Biochemist: The target is a DUF695 domain-containing protein from the Bacteroidota/Chlorobiota group.

Target sequence: MKIDKYLLKSECSFIIFEFISEGPKGNIHKVIHFQKTNQPRVFNLAFGDKNLDTGDIDDLAISNNNDGEKVLATVVSAVYAFFEKHPDSFVYATGSTKSRTRLYRMGITKYYGEMVADFYLYGRTDDGFQEFELNKDYIGFLAQRKFN

Starting minibinder: LSRNFSKRDRRHLRRIRRLLRRMKRAVRRFQRNGAEEDDEEIERTWRRLKRILRRIIKNKDSELGKFLRKNFAGNAEVVIVYLFQQVMASDDD

Predicted starting complex, target first:
Amino acid sequence: MKIDKYLLKSECSFIIFEFISEGPKGNIHKVIHFQKTNQPRVFNLAFGDKNLDTGDIDDLAISNNNDGEKVLATVVSAVYAFFEKHPDSFVYATGSTKSRTRLYRMGITKYYGEMVADFYLYGRTDDGFQEFELNKDYIGFLAQRKFN
Amino acid sequence: LSRNFSKRDRRHLRRIRRLLRRMKRAVRRFQRNGAEEDDEEIERTWRRLKRILRRIIKNKDSELGKFLRKNFAGNAEVVIVYLFQQVMASDDD
């Protein structure tokens, strides 16, 4: 069955994705940015509201349009699209707050069965990156595309 | 965390540290200038690190190999991601 998600807009490199969240607060412009880091092959997943004046991402506030599941599905689909163009890369995600980090864990947990078939999923700990386990807290999350 | 790494494992760690520092310098140069040769050096150094780490991870008798299998799910590239993050946080070059 098709997962309910928003329509993504992007450019040909699949680095920046945009969608419009629709709900009780009206239309909220969202941006998903796979930001190149100073670490080779590592991109940082940034997600939040788009500032329509500057184009910047506000990842400190999470606008709630009563669509959390649909938003998470949309972010997951952006991850799949990113890895179509960047199969040798890593995606790192950590929140600017505990709430944001918990949101990422909830998304991975919800889509775990689907994602684990296609990705190696890791949780960051003090000693390294451990294979992601349900019901564990992590400092951050790392994804790598599987090749079979 | 009392580990008794062998002479071979300690030699590997020194080589890994040198390669990570070489990669850090190449990254810094690439950030400044965007030169293709620095990007190629980053890629070559990544591949060398991957080969060394995979050899260590596959060695059943290596205490370092056991540590990497436990703490990084035996994934050499994930080890590079973690270690390079530490190197980039350091002012040593």

All structures and binding effects here are computed rather than measured.

True or false: Ile42Leu + Glu43Asp would cost the binder some binding.

Structural biologist: True, predicted binding is lost. The binder's Ile42 rests against target Pro40, and its Glu43 forms a salt bridge with target Arg41. The shorter aspartate may reach that arginine poorly, but the variant has no reliable pose, and either swap could be responsible.

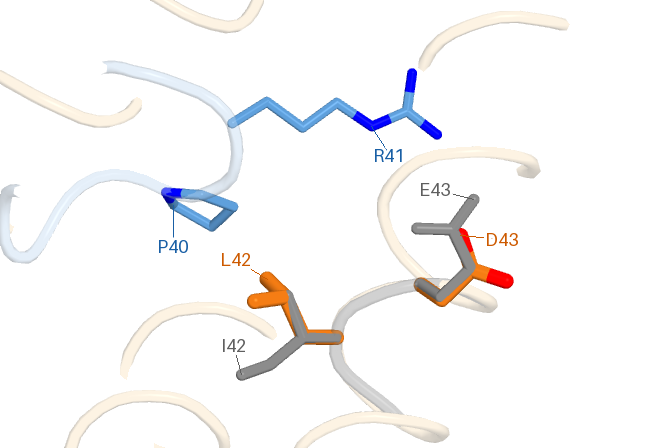
Ile42Leu + Glu43Asp overlaid on the reference pose near Pro40 and Arg41, with old side chains gray, new ones orange and target residues blue. The close-ups each come from a single predicted structure, whose polar contacts are dashed; only those that persist from model to model count as bonds in the text.

Biochemist: Is Val81Ile predicted to strengthen or weaken binding?

Structural biologist: Neither; predicted binding stays about the same. In the binder's fourth helix, either residue makes a backbone hydrogen bond to target Gln39 and touches target Val42 and Phe90. The extra carbon seems tolerated, though binder Trp46 loses contact with that phenylalanine. The starting design remains our reference.

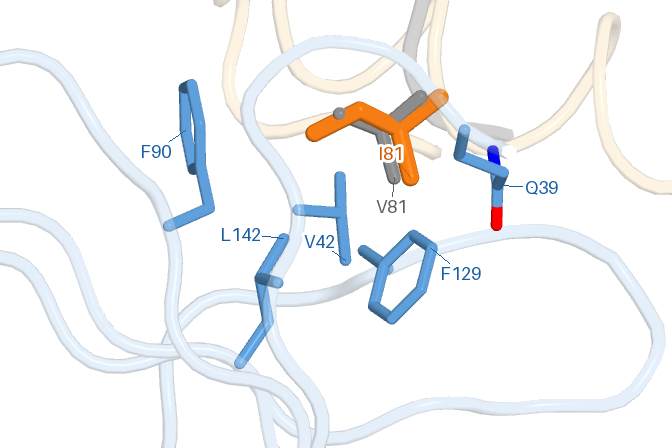
Val81Ile beside target Gln39, Val42 and Phe90.

Biochemist: Say we engineer in Asn71Ile + Tyr82Thr. Gain, loss, or no real change?

Structural biologist: A large predicted loss. Binder Asn71 pairs backbone to backbone with target Phe129. Binder Tyr82 covers target Asp127, Gly128 and Phe129 and hydrogen-bonds to the backbone of neighboring Asp126. Threonine probably cannot span that surface, although this variant cannot be placed with confidence.

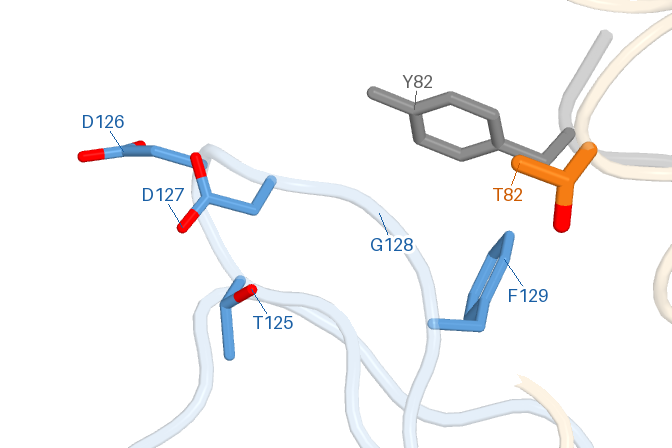
Tyr82Thr beside target Thr125 through Phe129.

Biochemist: What happens to binding with Val78Thr + Phe84Leu?

Structural biologist: It likely goes down. In the fourth helix, Val78 nestles against target Tyr122, Phe129 and Leu142, while Phe84 meets target Gln39 and Pro40. Adding a hydroxyl to a greasy patch or removing a ring could each hurt, but the new contacts are uncertain.

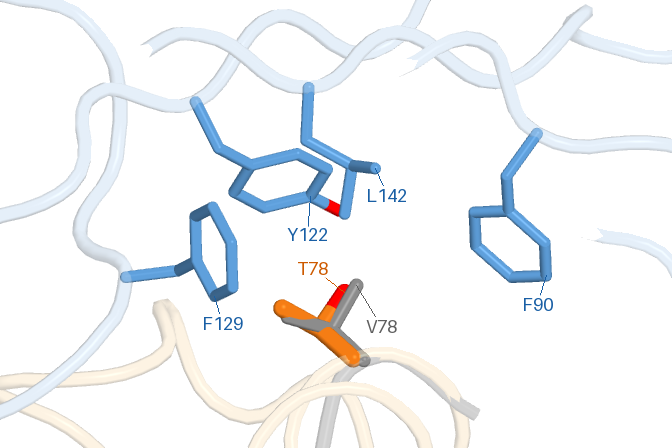
Val78Thr among target Phe90, Tyr122, Phe129 and Leu142.

Biochemist: Can you tell me how binding shifts, if at all, with Glu43Leu + Ala73Leu?

Structural biologist: It shifts downward in the prediction. Leucine cannot replace the salt bridge to target Arg41. Ala73, in a binder loop, only grazes target Tyr122 and Phe129, and without a dependable pose it is unclear whether something larger fits there.

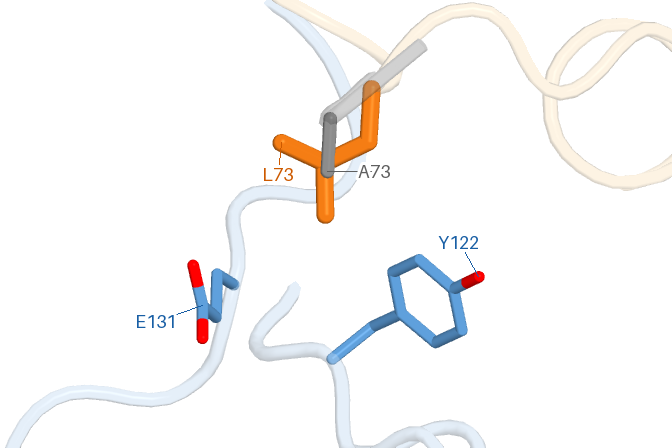
Ala73Leu near target Tyr122 and Glu131.

Biochemist: If we make Asn71Gln + Tyr82Lys, do we lose affinity?

Structural biologist: Yes, predicted affinity falls sharply. Lysine might seem suited to target Asp126 and Asp127, yet no convincing arrangement emerges. A flexible chain may be a poor substitute for a flat ring against target Gly128 and Phe129, though the glutamine could also contribute.

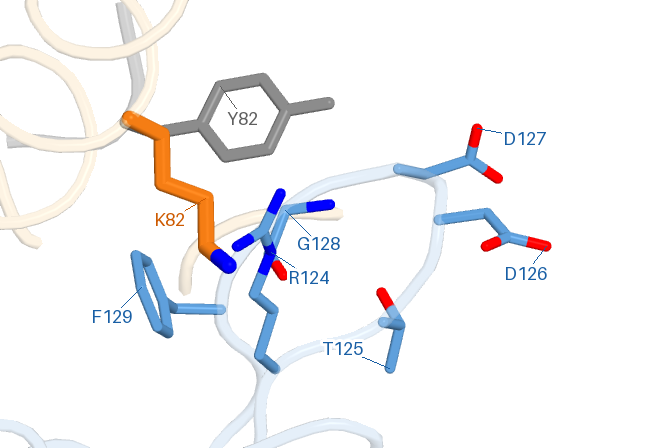
Tyr82Lys overlaid on the reference pose beside target Arg124 through Phe129.

Biochemist: True or false: Leu1Ser + Tyr82Phe would cost some binding.

Structural biologist: False; it gains predicted binding and becomes the reference. Binder Phe82 still covers target Asp127, Gly128 and Phe129 while giving up the hydrogen bond to target Asp126, which suggests the hydroxyl is dispensable. Binder position 1 has no consistent contact either way, so these contacts leave the gain unexplained.

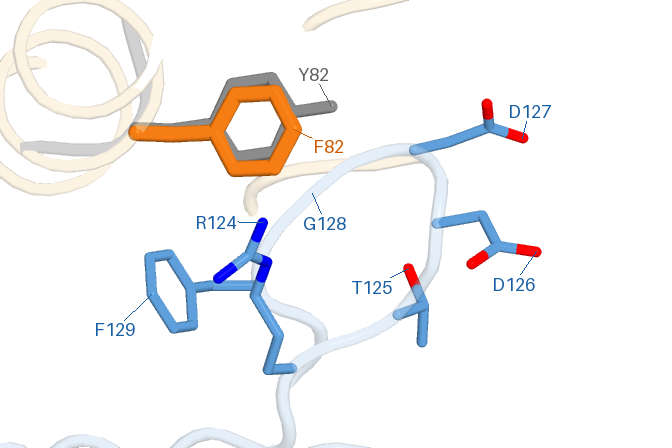
Tyr82Phe beside target Arg124 through Phe129.

Biochemist: Is Glu43Leu + Asn71Val expected to strengthen or weaken binding?

Structural biologist: It is predicted to weaken it greatly. The charge facing target Arg41 disappears, along with the asparagine that now touches target Asp127. Branched valine might also disturb the backbone pairing between the binder's third helix and target Phe129, but the variant's placement is unresolved.

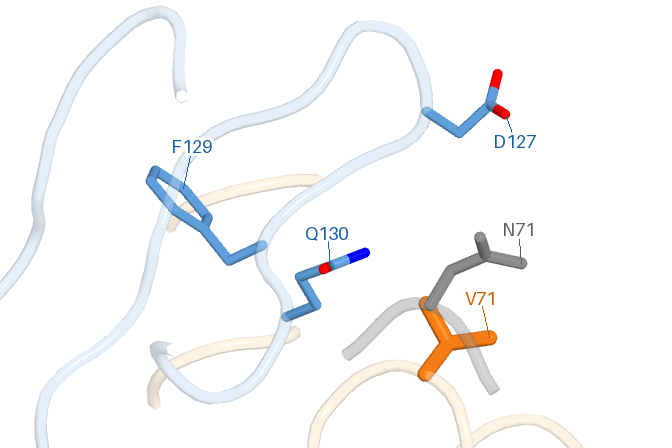
Asn71Val near target Asp127, Phe129 and Gln130.

Biochemist: Say we introduce Phe30Tyr. Gain, loss, or no real change?

Structural biologist: A predicted gain, and the swap is carried forward. This trial isolates one added hydroxyl in the binder's first helix. Neither residue makes steady contact with the target, so the interface offers no explanation.

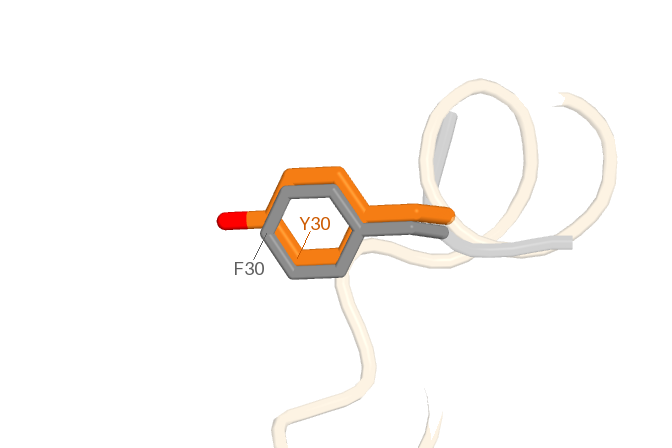
Phe30Tyr, with no target residue close enough to draw.

Biochemist: What happens to binding with Val78Pro + Leu83Trp?

Structural biologist: It likely goes up, and both swaps join the reference. Binder Pro78 keeps target Tyr122 and Phe129 but leaves Leu142, while binder position 83 has no lasting contact before or after. The binder's Phe72 and Val81 gain contact with target Phe129, and its Ala73 with target Glu131, though its Asn75 loses a hydrogen bond to target Gln144. Proline early in the fourth helix may reseat this region, but the swaps' effects cannot be separated.

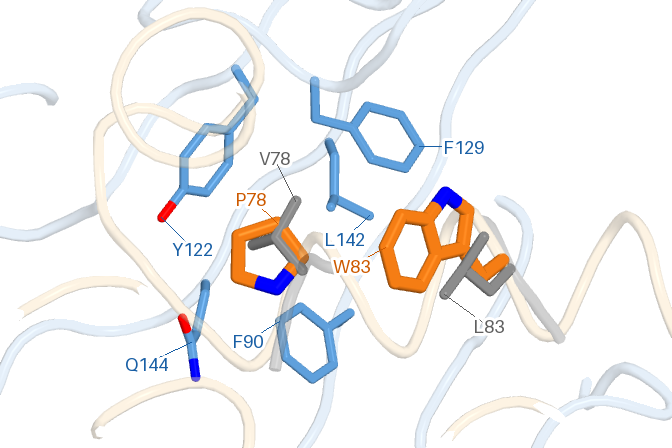
Val78Pro + Leu83Trp with target Tyr122, Phe129, Leu142 and Gln144.

Biochemist: How does binding shift, if at all, with Glu43Ile + Phe82Leu?

Structural biologist: Computed binding shifts far downward. The binder gives up both the acid paired with target Arg41 and the ring lying across target Asp127 through Phe129. Hydrophobicity alone may not suffice at either site, though there is no trustworthy pose to inspect.

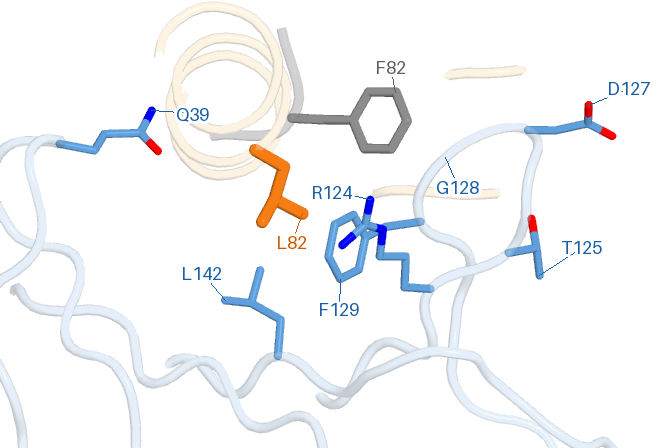
Phe82Leu near target Arg124, Asp127, Gly128 and Phe129.

Biochemist: If we make Ala73Gly + Val81Ile, do we lose affinity?

Structural biologist: Yes, modelled affinity falls. Without its methyl group, binder position 73 only brushes target Glu131. Binder Ile81 keeps the hydrophobic contacts but loses the backbone hydrogen bond to target Gln39. Isoleucine's neutral result in the earlier trial points toward glycine, although the reference has since changed.

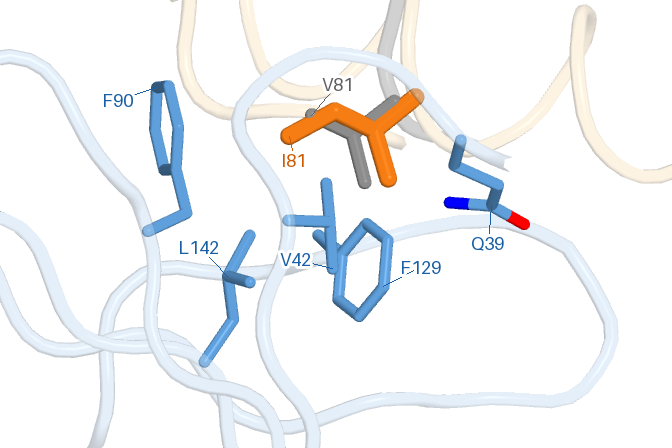
Val81Ile among target Gln39, Val42, Phe90, Phe129 and Leu142.

Biochemist: True or false: Asn71Ser + Phe72Ile would cost some binding.

Structural biologist: True, and the predicted loss is large. The backbone hydrogen bond from binder position 71 moves from target Phe129 to Gln130. Where binder Phe72 lies against target Gly128 and Phe129, isoleucine hardly engages. This segment appears to slip along the target strand, even as binder Asn75 regains its bond to target Gln144.

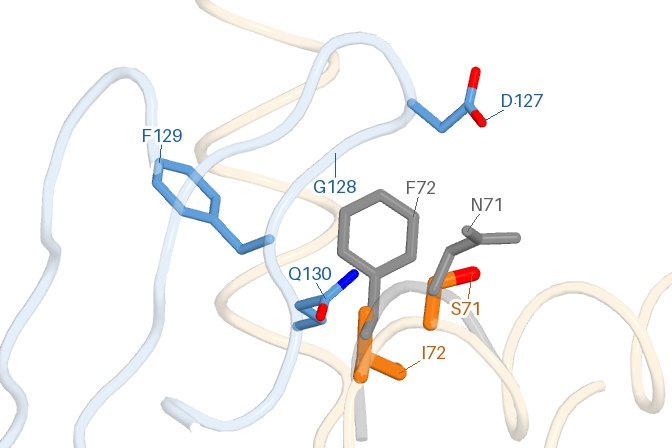
Asn71Ser + Phe72Ile beside target Asp127 through Gln130.

Biochemist: Is Glu43Leu + Ala73Ile predicted to strengthen or weaken binding?

Structural biologist: Predicted to weaken it severely. Again the binder forfeits a salt bridge to target Arg41, and isoleucine may crowd the spot where alanine meets target Glu131. Both explanations are tentative, since the variant finds no clear binding position.

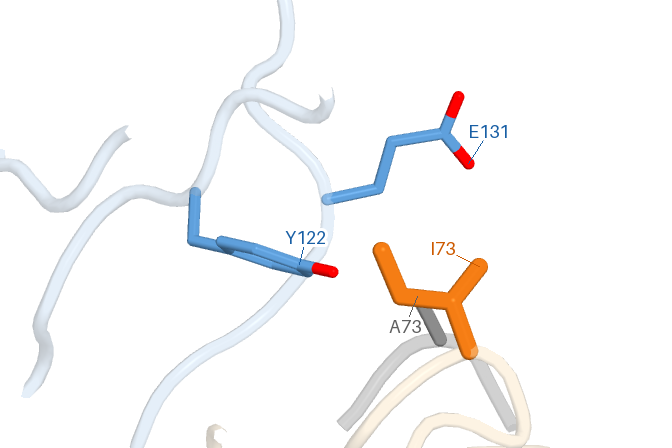
Ala73Ile near target Tyr122 and Glu131.

Biochemist: Say we engineer in Arg54Gln + Gln85Glu. Gain, loss, or no real change?

Structural biologist: A computed gain, making this the reference. In the fourth helix, Glu85 turns a hydrogen bond with target Arg124 into a salt bridge, stays against target Gln39 and adds a backbone hydrogen bond to it. Charge pairing is a plausible cause, though binder position 54, without steady target contact, could act indirectly.

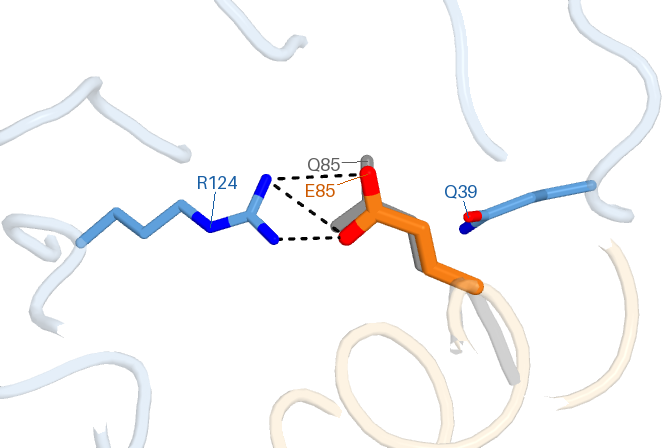
Gln85Glu with target Gln39 and Arg124.

Biochemist: What happens to binding with Phe72Arg + Phe82Pro?

Structural biologist: It likely drops a long way. Both binder rings lie against target Gly128 and Phe129, and Phe82 also reaches target Arg124 and Asp127. Removing them probably strips that patch, and proline in mid-helix may distort the backbone. The resulting geometry is uncertain.

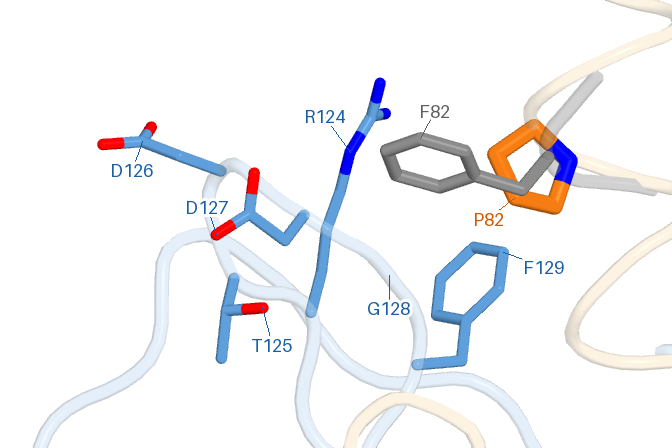
Phe82Pro overlaid on the reference pose beside target Arg124 through Phe129.

Biochemist: Can you tell me how binding shifts with Asp61Asn + Glu85Gln?

Structural biologist: It shifts steeply downward in the prediction. Binder Gln85 keeps its contacts with target Gln39, but the salt bridge to target Arg124 reverts to a hydrogen bond, and binder Ala73 loses contact with target Tyr122. This supports a role for the charge without isolating it, because Asp61Asn also removes an acid, at a loop position with no stable target contact.

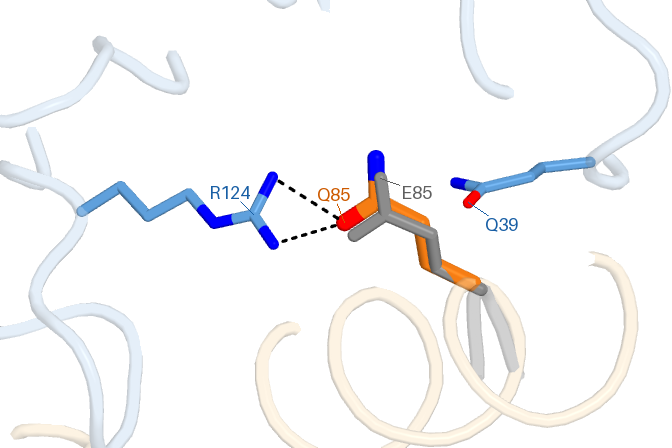
Glu85Gln with target Gln39 and Arg124.

Biochemist: If we make Val81Thr + Phe84Val, do we lose affinity?

Structural biologist: Yes, expected affinity falls heavily. Threonine brings polarity to where valine meets target Val42, Phe90 and Phe129, while the second swap leaves less surface to cover target Gln39 and Pro40. Either could matter, but the modelled complex is too uncertain to say.

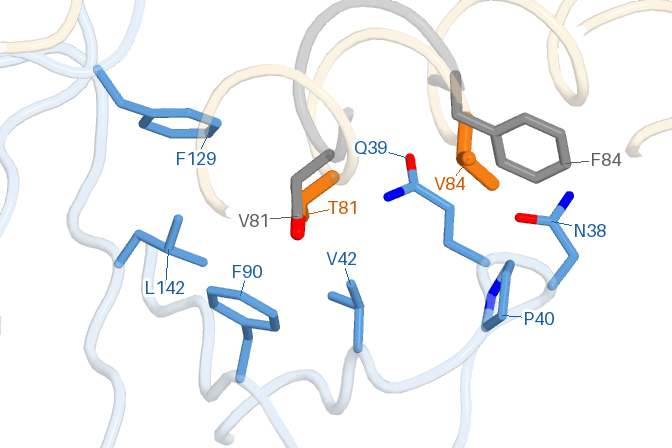
Val81Thr + Phe84Val overlaid on the reference pose near target Gln39, Pro40, Val42 and Phe90.

Biochemist: Which design comes out best overall?

Structural biologist: The one carrying Leu1Ser + Phe30Tyr + Arg54Gln + Val78Pro + Tyr82Phe + Leu83Trp + Gln85Glu. Its predicted binding is far better than the starting design's, and its interface is modelled with confidence.

Final sequence: SSRNFSKRDRRHLRRIRRLLRRMKRAVRRYQRNGAEEDDEEIERTWRRLKRILQRIIKNKDSELGKFLRKNFAGNAEPVIVFWFEQVMASDDD

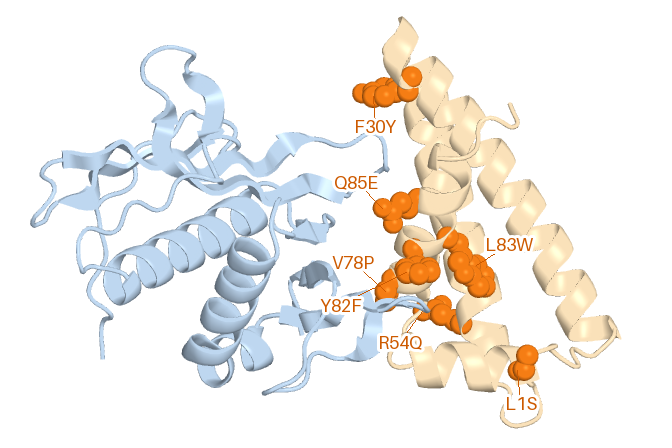
The final complex, with the target pale blue, the binder pale orange and side chains that differ from the start as orange spheres.

Biochemist: So what does this target want from a binder?

Structural biologist: The predictions favor aromatic rings at binder positions 72 and 82 over target Gly128 and Phe129, with binder Asn71 pairing along that strand. They favor compact nonpolar residues nearby: the binder's Ala73 and Pro78 against target Tyr122, and its Val81 against target Val42, Phe90 and Phe129. Target Pro40 is surrounded by the binder's hydrophobic Val27, Ile42, Trp46 and Phe84.

They also favor glutamates facing the target's arginines, with binder Glu43 and Glu77 at Arg41 and binder Glu85 at Arg124.

The changes to avoid in the binder appear to be removing or shortening the acid at 43, neutralizing 85, replacing Asn71 or Ala73, losing the rings at 72, 82 or 84, and putting polar groups at 78 or 81. Most of those swaps come in pairs, so each individual preference remains an inference.